# Mutating a minibinder against a Blastocatellia beta-hydroxylase domain protein

The target was an aspartyl/asparaginyl beta-hydroxylase domain-containing protein from Blastocatellia.

Target sequence: MTIIKAKLPIRFDYEMLAADADRFAADEWIPHFNIHNYEGEWSVIPLRAVKGGNSAIFPDPNATDGYVETEQMSICRYVPEVLTAFECEMETVRFMKLAAGAQIRRHRDYALGLEDGVCRIHIPAATNDEVEFMLADERVQMAPGEAWYLNVNNYHSVANRGATDRIHLVIDCVVNNWLTTMIEDSVY

Starting binder: MTLEEKLAEIKVKLLAFIKEMLRKNPKIPRKTVEHEFIRRKQDGYTQEEMKEIVKLVKREAKKVYAKL

Predicted starting complex, target first:
Amino acid sequence: MTIIKAKLPIRFDYEMLAADADRFAADEWIPHFNIHNYEGEWSVIPLRAVKGGNSAIFPDPNATDGYVETEQMSICRYVPEVLTAFECEMETVRFMKLAAGAQIRRHRDYALGLEDGVCRIHIPAATNDEVEFMLADERVQMAPGEAWYLNVNNYHSVANRGATDRIHLVIDCVVNNWLTTMIEDSVY
Amino acid sequence: MTLEEKLAEIKVKLLAFIKEMLRKNPKIPRKTVEHEFIRRKQDGYTQEEMKEIVKLVKREAKKVYAKL
Repeated sequence: MTIIKAKLPIRFDYEMLAADADRFAADEWIPHFNIHNYEGEWSVIPLRAVKGGNSAIFPDPNATDGYVETEQMSICRYVPEVLTAFECEMETVRFMKLAAGAQIRRHRDYALGLEDGVCRIHIPAATNDEVEFMLADERVQMAPGEAWYLNVNNYHSVANRGATDRIHLVIDCVVNNWLTTMIEDSVY
Repeated sequence: MTLEEKLAEIKVKLLAFIKEMLRKNPKIPRKTVEHEFIRRKQDGYTQEEMKEIVKLVKREAKKVYAKL
């Protein structure tokens, strides 16, 4: 059966992660391109992206070059340590901010499941109890510093009904034996 | 730009992408190439557009790989 979600057996220092995100000024956060998919503010700091699009959250869709760290990654002091905990290759790495009162409409993201060879991992740096993350019609409650595999090929939506911003570090990891084992052992 | 015109442009870009991926790794699986192209596109298109792009990618990649 396809695994829909798994809380990984690893914890990160969410205060240090939030401190990295806080190093970016408000005007450095880039609004998400898909303006039809959200209400309020949804914005990104790219930390690893396709070469040739280093300063944008939306890589050149025609680029054949690989993924590289952005200039923004050099601002972070803790994110590089977080990434060393994952013994796999990576595609994109981003901070994603969903402002207080904002919401992301129900949608799916293709080709981002364990079965597809690249997994999306979420690590909350800042969140609140009024965030409602729905995945495959179930609420997923993620605490700061936890790491979650979320199979976003399934329909999902996010509403931040709280008074504070929600910030996640989002990592797209290339599947290998290490990652598969960690995810599969975490289902239980 | 119409959806038909967008898909025609995407087809050209897809074929170039497949050629380059095969040049780098001649044994790269078709689904790996399909999935990577799809992941790169989906932040730049609507959900309705992405449904059609996924169909196009699968169809055209199968044609290329059948000729290898």

All structures and binding outcomes described here were predicted computationally, and none was measured.

## Glutamate 20 to asparagine

Glu20, in the binder's first helix, rested against the target's Thr64. With asparagine there, predicted affinity fell. Asn20 only grazed Thr64, so the shorter side chain probably lacked the reach to cover it.

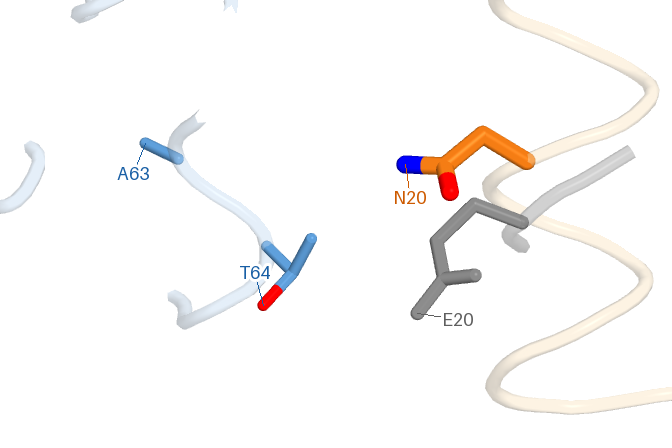
Glutamate 20 to asparagine near Ala63 and Thr64, with the old side chain gray, the new one orange and target residues blue. Each close-up shows one of several predicted models, with close polar atoms joined by dashes; the text follows the consensus of the predictions, so the two can differ.

## Lysine 13 to phenylalanine, arginine 39 to alanine, lysine 41 to leucine

Lys13, in the first helix, brushed the target's Asn62. In the second helix, Lys41 lay against target Pro61, while Arg39 formed a salt bridge with target Glu91, hydrogen-bonded to the Ala111 backbone and packed against Ala111, Leu112 and Val118.

With these mutations included, the binder was predicted to badly underperform its parent, the best design so far. It could not be placed reliably on the target. Losing the arginine's network seemed the likeliest cause, though no mutation was isolated.

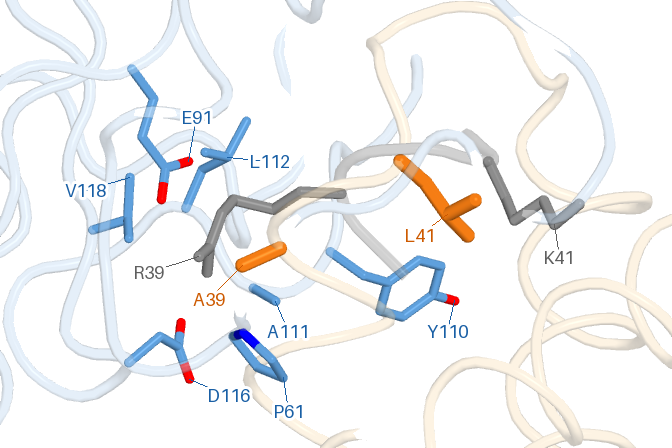
Arginine 39 to alanine and lysine 41 to leucine, with target Pro61, Glu91, Ala111, Leu112 and Val118.

## Valine 54 to lysine

Val54, in the third helix, packed against the target's Tyr110. Judged against the parent, the lysine variant's predicted hold was far looser, and its position was uncertain. A long, charged side chain was presumably a poor replacement for a compact hydrophobic one beside the ring.

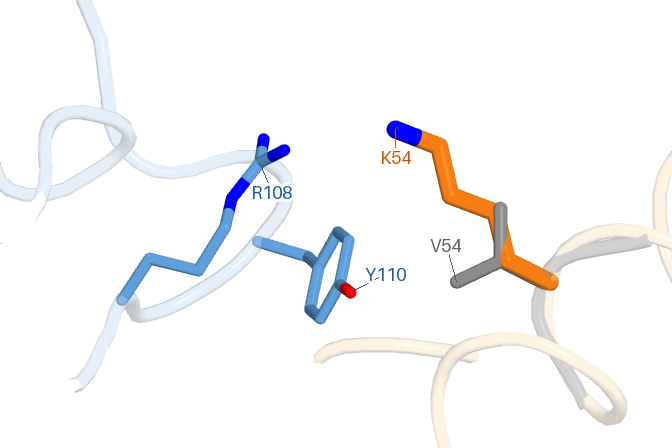
Valine 54 to lysine, laid onto the parent's pose, with target Arg108 and Tyr110.

## Lysine 51 to leucine

Lys51, a helical turn earlier, only skimmed the same target tyrosine. Once the binder carried leucine, its computed affinity dropped. Leu51 skimmed Tyr110 too, so the contacts did not explain the loss.

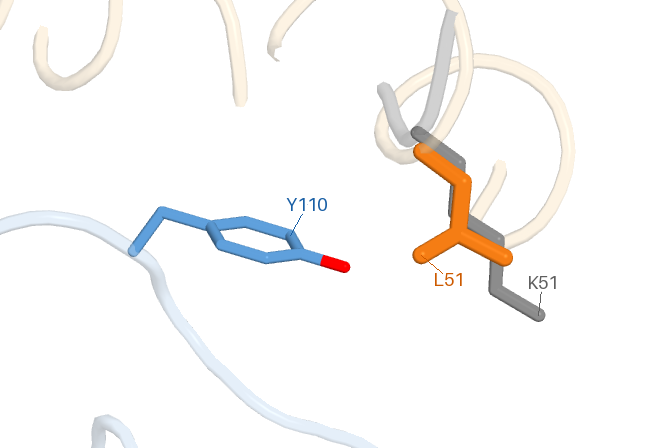
Lysine 51 to leucine beside target Tyr110.

## Arginine 40 to isoleucine

Arg40, in the second helix, packed against the target's Val50 and hydrogen-bonded to the backbone of Ala63 and Asp65. With isoleucine included, predicted binding fell far short of the parent's, and no dependable pose emerged. Isoleucine is shorter and has no side-chain donors, so it probably could not secure that target loop.

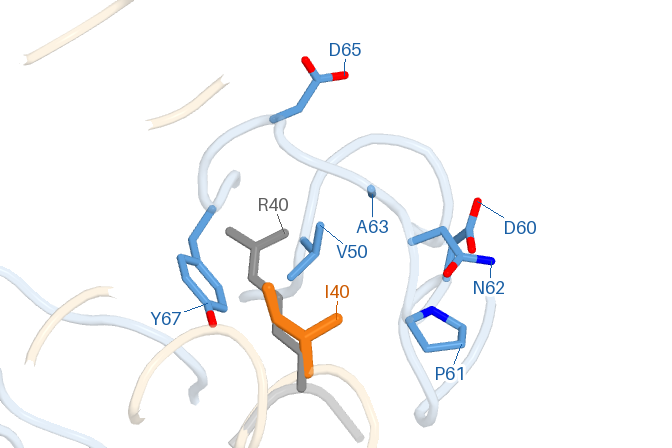
Arginine 40 to isoleucine, laid onto the parent's pose, with target Val50, Ala63 and Asp65.

## Glycine 44 to alanine

Gly44, at the end of the second helix, made only glancing contact with the target's Phe33. The alanine variant's modelled grip was firmer than the parent's. Its methyl group packed against Phe33, probably filling an empty space, and alanine may also have steadied the helix. This variant became the parent.

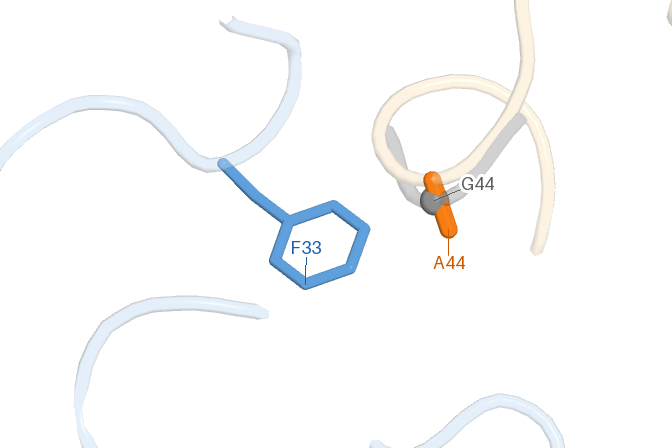
Glycine 44 to alanine beside target Phe33.

## Methionine 21 to alanine, aspartate 43 to glutamate, alanine 44 to leucine

Met21 brushed the target's Thr64, and Ala44 packed against its Phe33. Asp43, in the second helix, lay against target His32 and formed a salt bridge with Arg94, close to the like-charged Asp109.

With all three mutations, predicted affinity held about steady. Ala21 had no persistent target contact, Glu43 kept only the Arg94 bridge, and Leu44 traded Phe33 for Pro61. Each change may have been harmless, or gains and losses may have cancelled. The parent was retained.

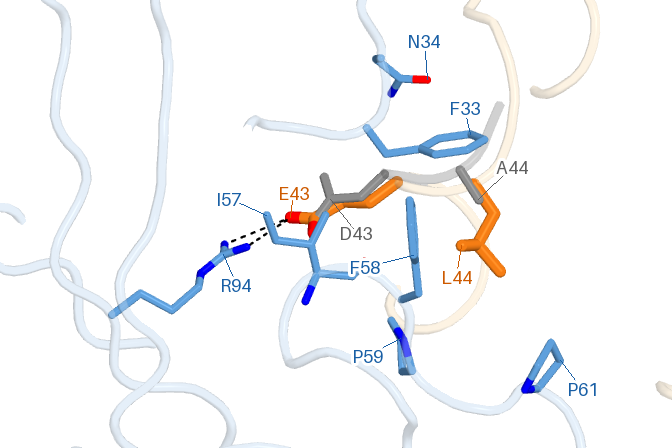
Aspartate 43 to glutamate and alanine 44 to leucine, with target Phe33, Pro61 and Arg94.

## Lysine 41 to isoleucine

In this parent, Lys41 packed against the target's Pro61 and hydrogen-bonded to its backbone. With isoleucine included, the binder was expected to trail the parent by a wide margin, and it had no trustworthy placement. This particular parent may have depended on the lysine's hold on Pro61.

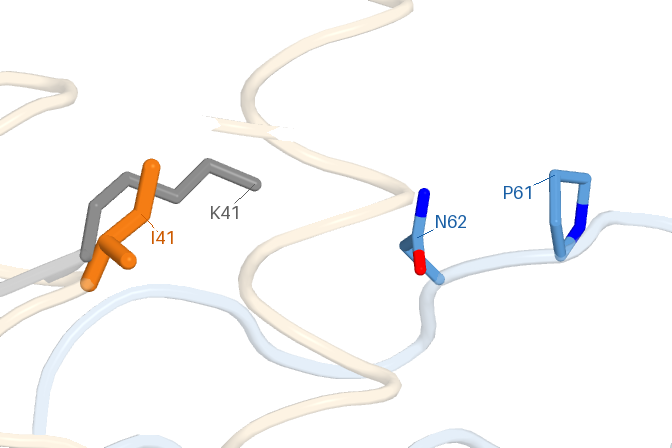
Lysine 41 to isoleucine near target Pro61 and Asn62.

## Histidine 35 to phenylalanine

His35, in the second helix, packed against the target's Ala111 and Asp116 and hydrogen-bonded to the Asp116 backbone. The phenylalanine variant's predicted hold was looser than the parent's. Phe35 kept the packing but lost the hydrogen bond, suggesting that Asp116 needed a polar partner.

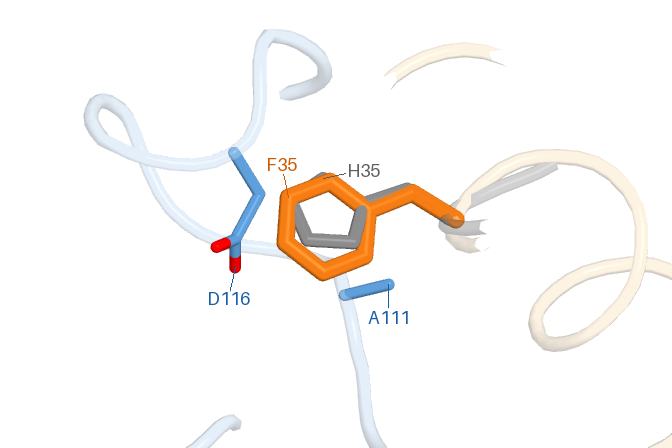
Histidine 35 to phenylalanine beside target Ala111 and Asp116.

## Lysine 24 to alanine, arginine 39 to lysine, glutamine 47 to asparagine

Lys24, in the first helix, hydrogen-bonded to the backbone of target Thr64, and Arg39 linked target Glu91 with Ala111, Leu112 and Val118. Gln47, in the third helix, lay against target His107 and hydrogen-bonded to the Arg108 backbone.

When the binder carried these mutations, computed affinity fell steeply. Ala24 lost Thr64, whereas Asn47 preserved the glutamine's contacts. Lys39 kept Glu91 and Leu112 but exchanged Ala111 and Val118 for Asp172 and Thr92. The binder's His35 also shifted, giving up its packing on Ala111 and Asp116 and hydrogen-bonding to Glu91 and the Ala111 backbone. Positive charge alone may not have replaced the arginine's broad guanidinium group, but the other mutations could share the blame.

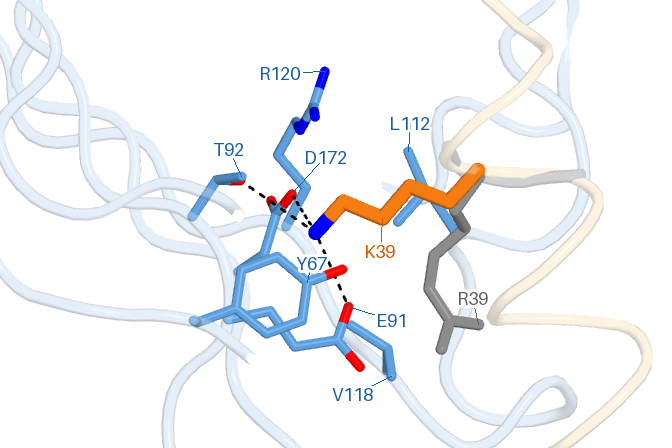
Arginine 39 to lysine, with target Glu91, Thr92, Leu112, Val118 and Asp172.

## Histidine 35 to lysine, alanine 44 to tyrosine, lysine 51 to arginine

His35 sat against the target's Ala111 and Asp116, Ala44 packed on its Phe33, and Lys51 brushed its Tyr110 and Tyr155. With these mutations included, the binder was predicted to outbind the parent.

Lys35 kept the packing and replaced the backbone hydrogen bond with a salt bridge to Asp116. Tyr44 stayed on Phe33, Arg51 only grazed Tyr110, and the binder's Asp43 no longer sat close to target Asp109. The salt bridge, larger ring and eased repulsion could each have helped. All three mutations were carried forward.

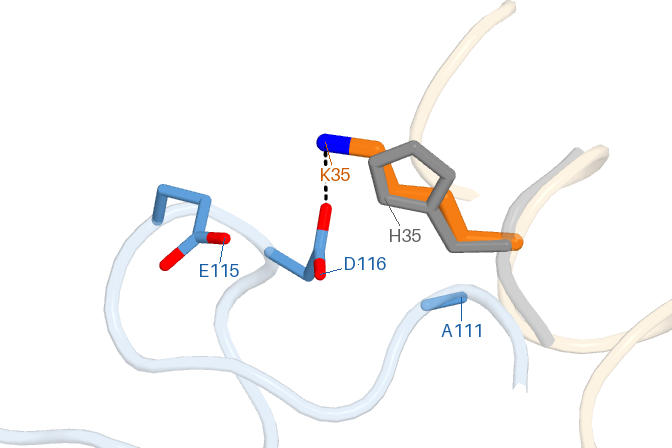
Histidine 35 to lysine, with target Ala111, Glu115 and Asp116.

## Phenylalanine 17 to asparagine, glutamate 20 to isoleucine, aspartate 43 to glutamate

Phe17 and Glu20 both packed against the target's Thr64, while Asp43 engaged its His32 and Arg94. Against the parent, this variant's modelled hold was much looser.

Asn17 and Ile20 made only glancing contacts with the Thr64 loop, and the binder's Arg40 left target Val50. Glu43 kept Arg94, added a salt bridge to Arg120 and swapped His32 for Phe58, while the binder's Glu36 was no longer near the like-charged Glu91. Since Glu43 had appeared in a neutral variant and Asn20 alone had hurt, lost packing on Thr64 was the likelier cause.

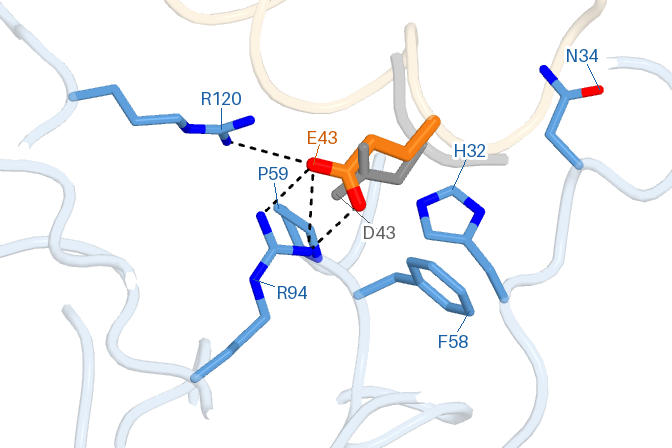
Aspartate 43 to glutamate, with target His32, Phe58, Arg94 and Arg120.

## Glutamate 36 to methionine

Glu36, in the second helix, sat near the target's Glu91, a potentially repulsive pairing. With methionine there, predicted affinity was essentially unchanged. Met36 found no lasting partner, although the binder's Met21 now packed against Thr64. The repulsion had apparently cost little, and the mutation was not kept.

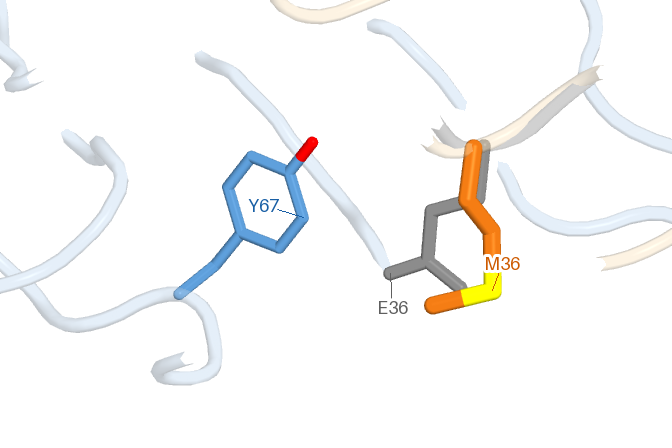
Glutamate 36 to methionine near target Tyr67.

## Lysine 41 to isoleucine, with Lys35, Tyr44 and Arg51 present

In the current parent, Lys41 made no steady contact with the target. With isoleucine included, the binder was predicted to outperform that parent.

Ile41 made no steady contact either. The binder's Arg40 lost its hydrogen bond to the Asp65 backbone, and its Asp43 again lay near target Asp109, so the contacts did not account for the gain. The same mutation had been very costly when Lys41 held Pro61, which suggested that the lysine had since become dispensable. This variant became the parent.

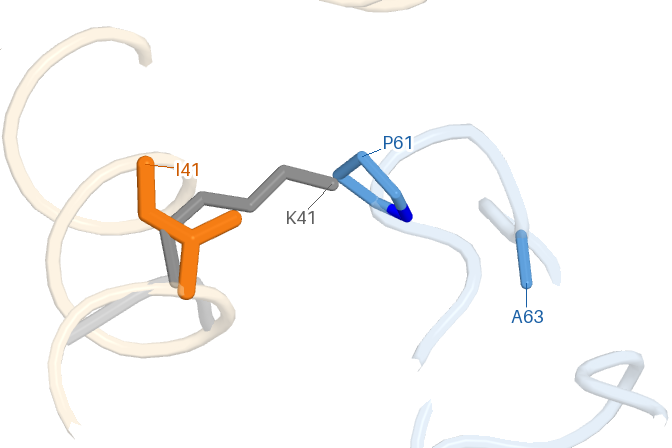
Lysine 41 to isoleucine near target Pro61 and Ala63.

## Arginine 40 to glutamate, glutamine 42 to glutamate, aspartate 43 to phenylalanine

Arg40 held the target's Val50 and Ala63 backbone, and Asp43 engaged its His32 and Arg94. Between them, Gln42 packed against target Asp109 and Tyr110 and hydrogen-bonded to the Tyr110 backbone.

This variant's predicted grip was far looser than the parent's, with no reliable pose. It removed the arginine's donors, put an acid where Gln42 had faced Asp109, and eliminated the partner for Arg94. Any of these could have been responsible.

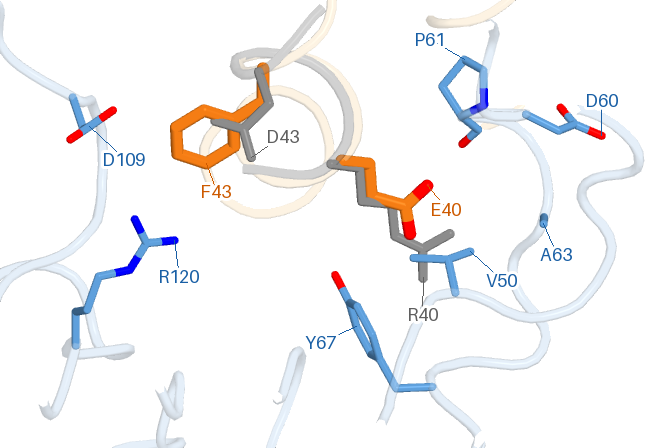
Aspartate 43 to phenylalanine and arginine 40 to glutamate, laid onto the parent's pose, with target Val50, Ala63, Asp109 and Arg120.

## What the predictions favor for this target

The best design differed from the start by histidine 35 to lysine, lysine 41 to isoleucine, glycine 44 to tyrosine and lysine 51 to arginine. It was predicted to bind far better, with a confidently modelled interface.

Final binder: MTLEEKLAEIKVKLLAFIKEMLRKNPKIPRKTVEKEFIRRIQDYYTQEEMREIVKLVKREAKKVYAKL

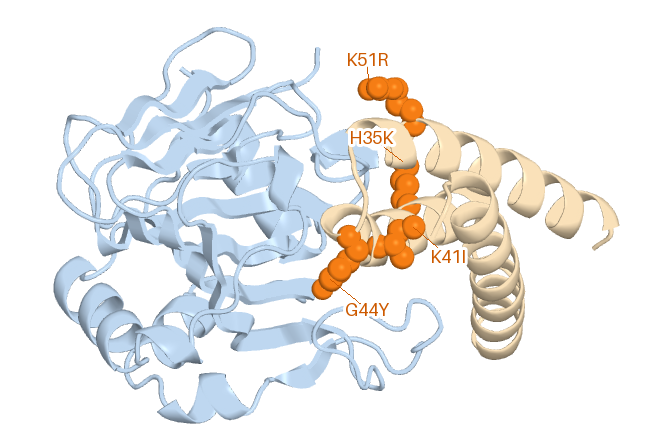
The final complex, with the target pale blue, the binder pale orange and side chains that differ from the start as orange spheres.

The binder's second helix carried most of the interface. There the predictions favored arginine at 39 for target Glu91 and the Ala111 patch, arginine at 40 for Val50 and the Ala63 backbone, and an acid at 43 for Arg94. They also favored a polar or positive residue at 35 facing Asp116, and more than glycine at 44, where tyrosine finally covered target Phe33, Ile57 and Pro59.

On one flank, the binder's Ile38, Gln42, Met50 and Val54 surrounded target Tyr110 with uncharged side chains, while Gln47 hydrogen-bonded to the Arg108 backbone. On the other, Phe17, Glu20 and Lys24 reached target Thr64. Several of these positions were never changed alone, so their individual importance remained uncertain.

The predictions argued against replacing Arg39 or Arg40, shortening the side chains on Thr64, or putting lysine at 54, phenylalanine at 35 or leucine at 51. Removing the charge at 36 brought no predicted benefit, and isoleucine at 41 was favored only in a parent whose lysine no longer held target Pro61.